The target is a thioredoxin from a flowering plant (Mesangiospermae), and the starting design is a 93-residue minibinder.

Target sequence: MGANFSMVESESGPSRVVIDFSATWCGPCQFIEPTFKELSSKYTNVDFVKIDVDELEAVAQEFAVEAMPTFIFVKKGKVVDKVVGARKDELQTKIEKHRT

Starting binder: MLEEFRRLAEYARRNGARRRTVLKLVTLFINLLIARNGYDDDEDLLDIEISSEDEFDEKVRKIRRHIRRFRRKNPRVAEVMLEILEAGIRIAQ

The two are predicted to dock like this:
């Protein structure tokens, strides 16, 4: 983990964060979890932050999270996109769209 | 906004987030605060790349300078922006 993430940090470009709003009781969240982990290993120049909405309820409200999972895409401090639901292809497509 | 930032940043840090990730969250929450107060011109928002840990101090200085400029428009919002930045610096340590 550390060595791979160190190489990501040295690469040019993106100040990118994907915030995954999830819950332990959420079936669709469990369904997409392996994909989310796989994508986080593939796109090492993107920071992936997984949030348990039951622990951080006020933060989820701040981002108007109404369904789980919700993925918020952040580029240079700005929300640039959103994926609602366990939509694996859309998740990867939007990571590709915003990684540059 | 400050309390939501603090909780998320502390949560991320406890779960192994790097200092640069905390600083990315600072920029996100400062921009959310700016937008919530009705300022959404490009010059009002932070637009800062944070790619590595080596850039931390440089980018903190850049954010601080932006807050100083923004103070002329709304000193009360600028004070909250600074509180978010200072909390982020402490959490990143």
């Amino acid at each position: 983990m550390g060595a791979n993430f160190s190489m990501v940090e040295s690469e040019s470009g993106p100040s990118r964060v994907v915030i995954d709003f999830s819950a332990t009781w959420c079936g669709p969240c469990q369904f997409i979890e392996p994909t989310f982990k796989e994508l986080s290993s593939k796109y090492t120049n993107v920071d992936f932050v997984k949030i348990d909405v039951d622990e951080l309820e006020a933060v989820a409200q701040e981002f108007a999270v109404e369904a789980m999972p919700t993925f918020i895409f952040v580029k240079k401090g700005k929300v640039v996109d959103k994926v609602v639901g366990a939509r694996k292809d859309e998740l990867q497509t939007k990571i590709e769209k915003h990684r540059t | 906004m400050l309390e939501e930032f603090r909780r998320l940043a502390e949560y991320a840090r406890r779960n192994g987030a790097r200092r640069r990730t905390v600083l990315k969250l600072v920029t996100l929450f400062i921009n959310l605060l700016i937008a919530r107060n009705g300022y959404d011109d490009d010059e009002d928002l932070l637009d800062i790349e944070i790619s590595s840990e080596d850039e931390f101090d440089e980018k903190v200085r850049k954010i601080r300078r932006h807050i100083r400029r923004f103070r002329r428009k709304n000193p009360r919002v600028a004070e909250v922006m600074l509180e978010i930045l200072e909390a982020g610096i402490r959490i990143a340590q």

All structures and outcomes here come from a structural model, so they are plausible predictions that no measurement has confirmed.

The binder's first helix lays L8 and Y11 against a patch formed by target I51, E55, L56 and V59. Its second helix gathers L28, F29 and L32 around target F63, with salt bridges on either side, to target D47 and E62. The loop that follows runs past target P14, S15, R16, K76 and K78. That loop has a D47 of its own, distinct from the target's.

Each mutant is made from the parent, the best design so far, and its swaps are kept only if it beats that parent.

What happens with R to K at position 36, where the arginine on the binder's second helix forms a salt bridge with target E62?

Result: The mutant comes out about level in the prediction, and the parent stays. Lysine makes the same bridge, which suggests that either positive side chain can serve here.

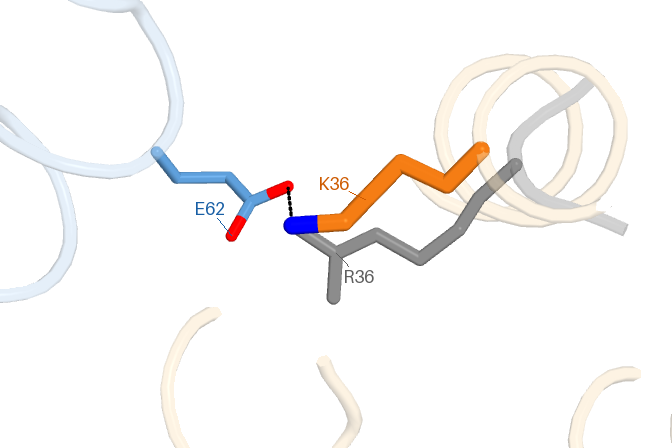
R to K at position 36 beside target E62, with the old side chain in gray, the new one in orange and the target in blue. Throughout, dashed lines are the polar contacts of just the one model drawn; the description keeps to bonds found in a majority of the models.

How does the binder fare with L to Y at position 8 and D to Y at position 47? The leucine rests on target I51 and V59, while the aspartate pairs with target K76 and K78.

Result: This is expected to be a far weaker binder. The model cannot place it reliably on the target. Crowding at position 8 and lost charge pairing at 47 are both plausible causes.

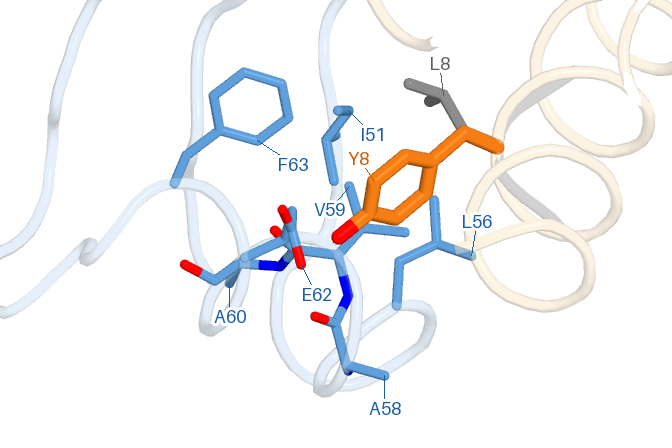
L to Y at position 8, overlaid on the parent's pose, near target I51, L56, V59 and F63.

What about F to E at position 29, where the binder's ring lies against target F63?

Result: The mutant comes out behind in the prediction. Glutamate finds no lasting contact with the target, probably because a charged group is a poor partner for an oily aromatic surface.

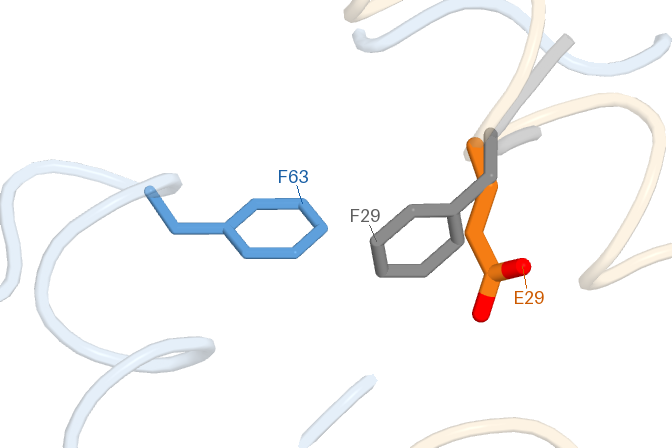
F to E at position 29, with target F63.

What follows from M to L at position 1 together with E to F at position 49? The methionine touches target E62. The loop glutamate lies against target P14 and K76, hydrogen bonds to the S15 backbone and forms a salt bridge with R16.

Result: The prediction puts this mutant far behind. Leucine keeps the contact with target E62, but phenylalanine merely rests on target G13 and P14, and binder D47 loses its bridge to target K78. The loop's missing polar bonds are the likelier cause, though neither swap is tested alone.

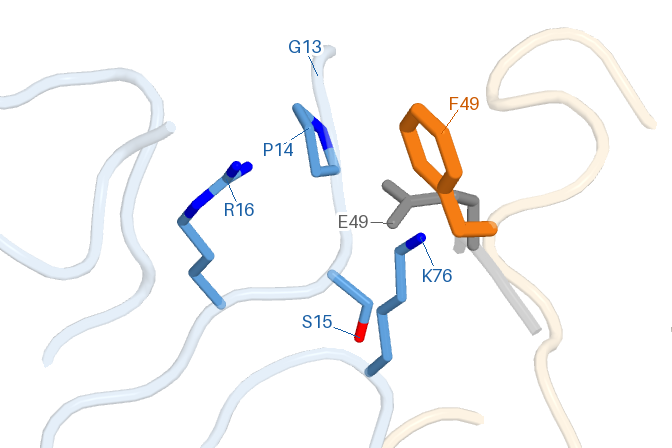
E to F at position 49, among target G13, P14, S15, R16 and K76.

Suppose the swaps are Y to N at position 11 and E to A at position 49? The tyrosine covers target E55 and L56, and the glutamate ties the loop to target S15 and R16.

Result: A much weaker binder is expected, and no dependable bound arrangement emerges. Shrinking both side chains may remove support at two separate parts of the interface.

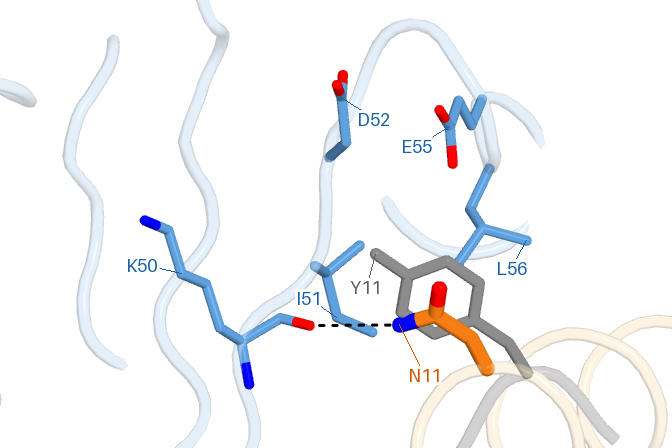
Y to N at position 11, with target I51, D52, E55 and L56.

How do Y to F at position 11 and R to Y at position 18 play out? In the parent, the tyrosine sits on target E55 and L56, and the arginine, in a loop, forms a salt bridge with target E9.

Result: The pair comes out far behind in the prediction. Binder F11 touches target F5 and L56 but no longer E55, while binder Y18 meets target E9 without a charge to pair with it. Either the missing hydroxyl or the missing bridge could be responsible.

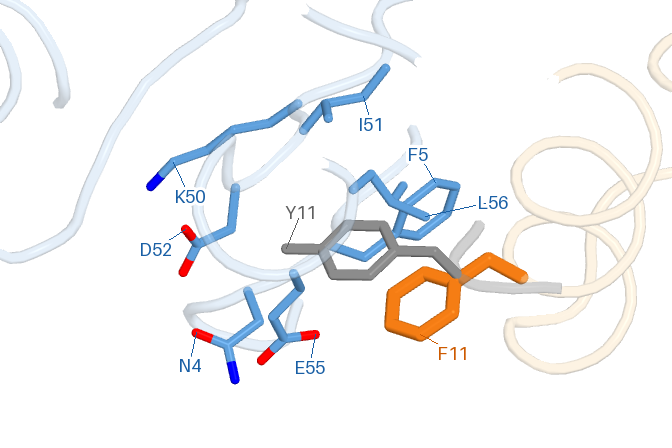
Y to F at position 11, with target F5, E55 and L56.

What is the effect of L to Y at position 32 plus D to E at position 47? The leucine leans on target F63, and the aspartate bridges to target K76 and K78.

Result: This mutant is expected to bind far more weakly. Tyrosine still reaches target F63 and adds a hydrogen bond to the E62 backbone, but glutamate only grazes the two lysines. Side-chain length may matter as well as charge at position 47, although the bulkier tyrosine could also contribute.

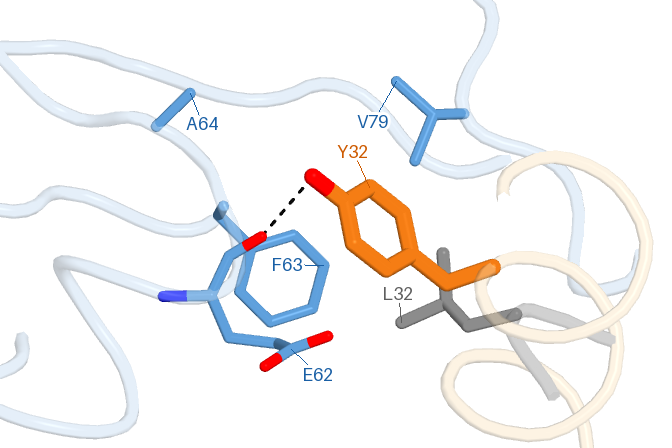
L to Y at position 32, beside target E62 and F63.

What if M to L at position 1 comes with K to F at position 24? The methionine touches target E62. The lysine, on the second helix, lies along target S15 and V17 and forms a salt bridge with target D47.

Result: The mutant falls behind in the prediction. Leucine again keeps its contact, while phenylalanine settles on target P14, V17 and V74 with no salt bridge. The binder shifts, parting its F29 from target F63 and breaking the bond from its E49 to target S15. Fitting the ring in may cost more than it gains.

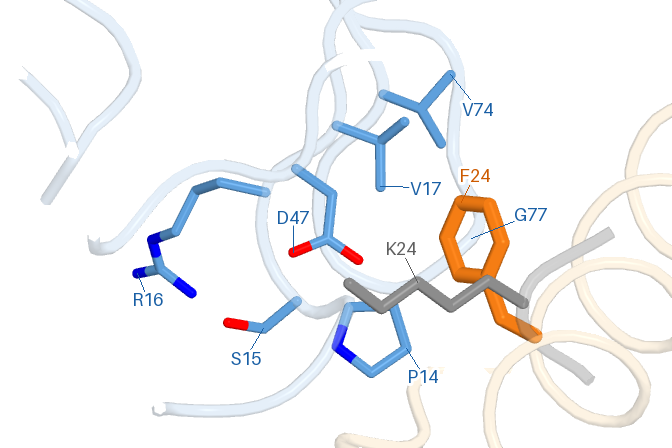
K to F at position 24, with target P14, V17, D47 and V74.

Does it matter if the swap is L to I at position 45, a loop residue resting against target K78?

Result: The isoleucine version is expected to be a weaker binder. It still touches target K78, and the contacts do not explain the decline.

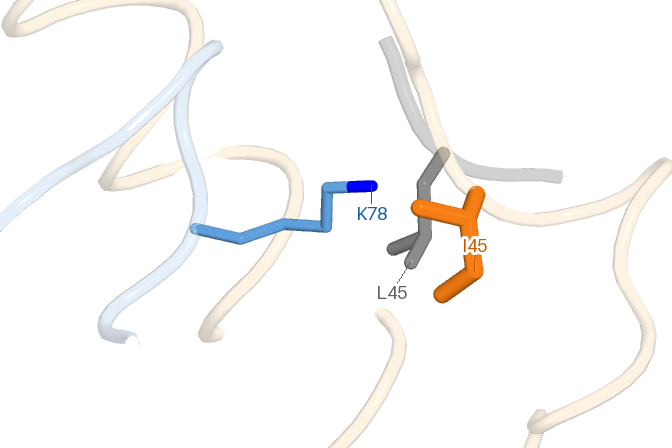
L to I at position 45, next to target K78.

Where do L to A at position 32 and E to T at position 49 leave the design? The leucine contacts target F63, and the glutamate bonds to target S15 and R16.

Result: They leave it far behind in the prediction. Alanine falls short of target F63 and only brushes E62, while threonine touches target S15 without the glutamate's bonds. The bridge from binder D47 to target K78 also goes. Both shortened side chains may share the blame.

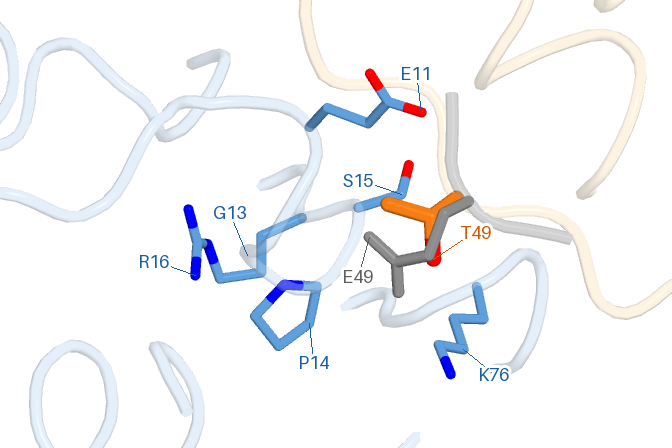
E to T at position 49, with target P14, S15, R16 and K76.

What does D to W at position 47 do on its own, given the aspartate's salt bridges to target K76 and K78?

Result: A far weaker binder is expected. Tryptophan lies against both lysines but cannot balance their charge. This site appears to favor a short acidic side chain, a reading that also fits the earlier tyrosine and glutamate mutants.

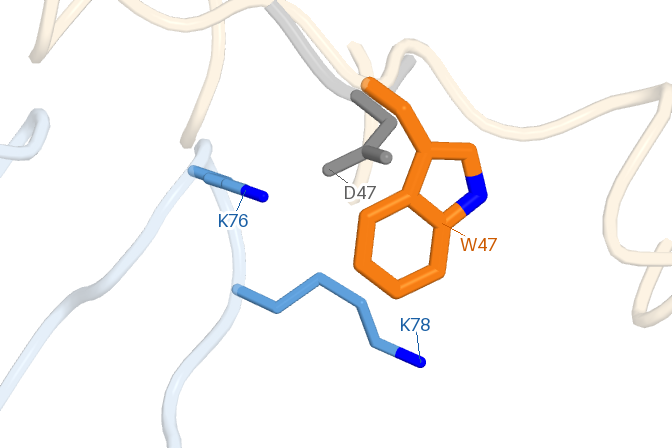
D to W at position 47, with target K76 and K78.

How about K to R at position 24 with F to M at position 70? The lysine touches target S15 and V17 and pairs with target D47. The phenylalanine, on the third helix, has no regular contact with the target.

Result: The mutant comes out ahead in the prediction and becomes the parent, carrying both swaps. Arginine keeps the lysine's contacts and adds hydrogen bonds to target S15 and the backbone of P14, R16 and N45. Its broad tip can donate bonds in several directions, which probably helps. Binder M70 stays off the interface, but an indirect contribution cannot be excluded.

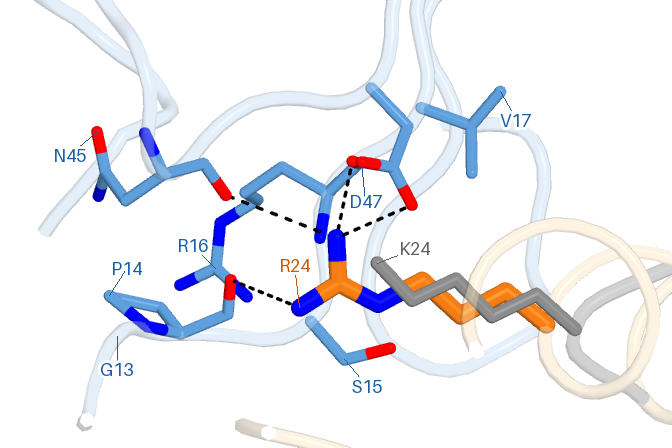
K to R at position 24, among target P14, S15, R16, N45 and D47.

What comes of E to R at position 49 and I to L at position 50 in this parent? The glutamate touches target P14 and K76 and bonds to S15 and R16, while the isoleucine just skims target S15.

Result: The mutant is expected to be a weaker binder. Arginine hydrogen bonds to the backbone of target S12 and G13 instead, leucine remains marginal, and binder D47 loses its bridge to target K76. A positive charge likely sits poorly near target R16 and K76.

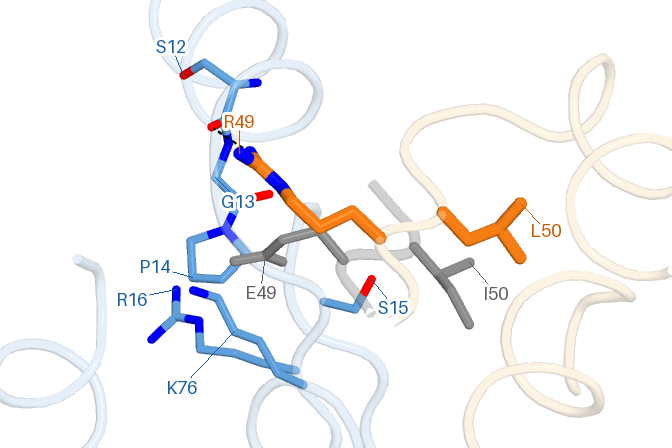
E to R at position 49 and I to L at position 50, with target S12, G13, S15, R16 and K76.

With binder R24 and M70 in place, how does R to K at position 36 fare? The arginine there still pairs with target E62.

Result: Predicted binding is essentially unchanged, so the swap is not kept. Lysine again preserves the bridge. Elsewhere, binder E49 loses its bridge to target R16 at no apparent cost.

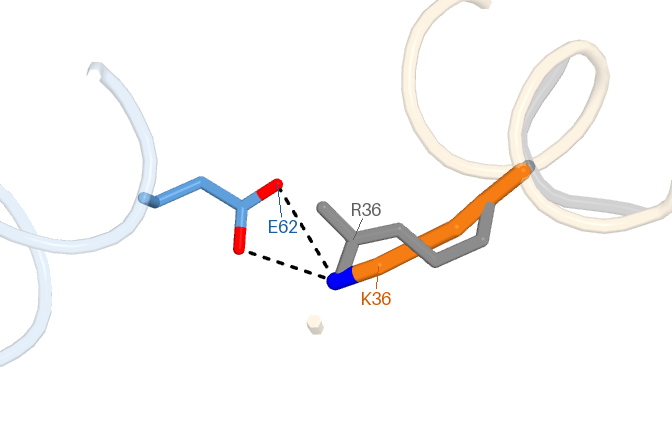
R to K at position 36, facing target E62.

What happens when R to Q at position 24 joins S to D at position 51? The arginine pairs with target D47 amid its hydrogen bonds, and the loop serine bonds to the backbone of target G13.

Result: The prediction is roughly a tie, and the parent stands. Glutamine hydrogen bonds to target S15 and the backbone of K76 and G77, while aspartate hardly reaches target G13 and P14. Binder R18 replaces R20 as a partner for target D47. New bonds may make up for lost ones, or the swaps may offset each other.

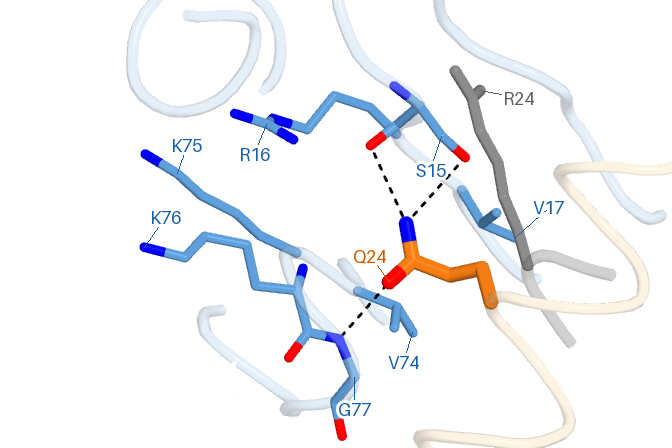
R to Q at position 24, with target S15, V17, V74, K76 and G77.

How does F to I at position 29 compare with the parent, whose ring meets target F63?

Result: It comes out behind in the prediction. Isoleucine is hydrophobic but scarcely reaches target F63. Together with the earlier glutamate mutant, this suggests that the site needs the ring's size and shape as well as its oiliness.

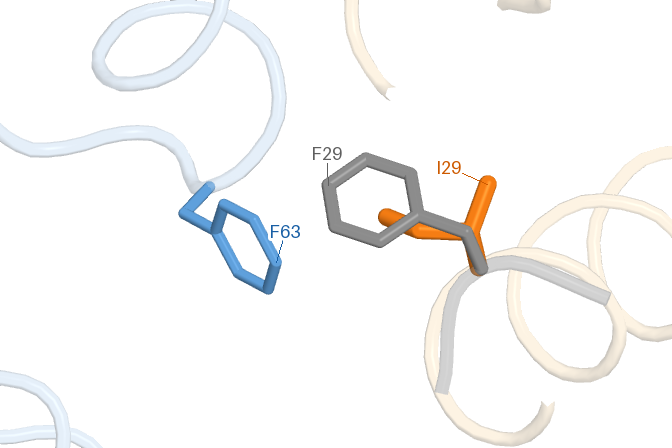
F to I at position 29, beside target F63.

What does S to D at position 51 do alone, replacing the serine that bonds to the backbone of target G13?

Result: This mutant is expected to be a stronger binder, and it becomes the parent. Aspartate hydrogen bonds to target S15, which also gains bonds from binder E49 and the I50 backbone while losing its bond to binder R24. Binder E49 trades its salt bridge from target R16 to K76. The loop seems better seated, and the earlier tie hints that glutamine at position 24 cancels this benefit.

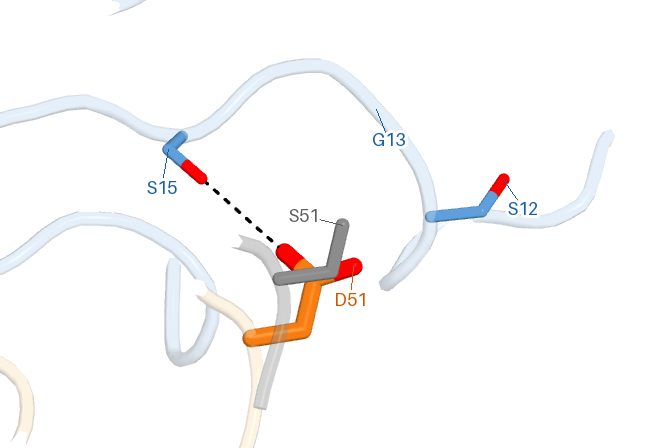
S to D at position 51, with target S12, G13 and S15.

The best design overall carries K to R at position 24, S to D at position 51 and F to M at position 70. It is expected to be a far stronger binder than the starting design, and its interface is modelled with confidence.

Final binder: MLEEFRRLAEYARRNGARRRTVLRLVTLFINLLIARNGYDDDEDLLDIEIDSEDEFDEKVRKIRRHIRRMRRKNPRVAEVMLEILEAGIRIAQ

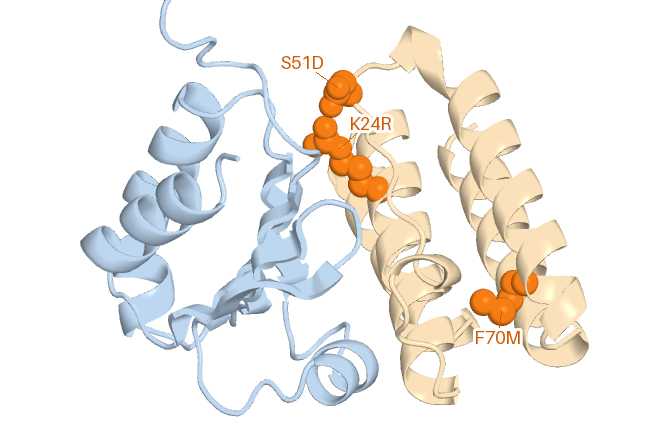
The whole final complex, with the target in pale blue, the binder in pale orange and the side chains that differ from the start as orange spheres.

Against this target, the predictions favor a hydrophobic center bordered by well-placed polar groups. Binder L28, F29 and L32 surround target F63, and phenylalanine does better at position 29 than isoleucine or glutamate. Binder L8 and Y11 cover the neighboring patch around target L56 and V59, though they are tested only in paired swaps. At the borders, the predictions favor arginine at binder position 24, reaching target D47 and nearby backbone, and accept either arginine or lysine at 36, opposite target E62.

In the binder's loop, they favor leucine at 45 and acidic side chains beyond it: aspartate at 47 facing the target's lysines, glutamate at 49 between target S15 and K76, and aspartate at 51 bonding to target S15. Every mutant that replaces binder D47 or E49 comes out behind, although E49 is never changed alone. The modelled outcomes argue against trading these charged contacts for aromatic bulk, reversing the loop's charge, or putting charged or smaller side chains against target F63.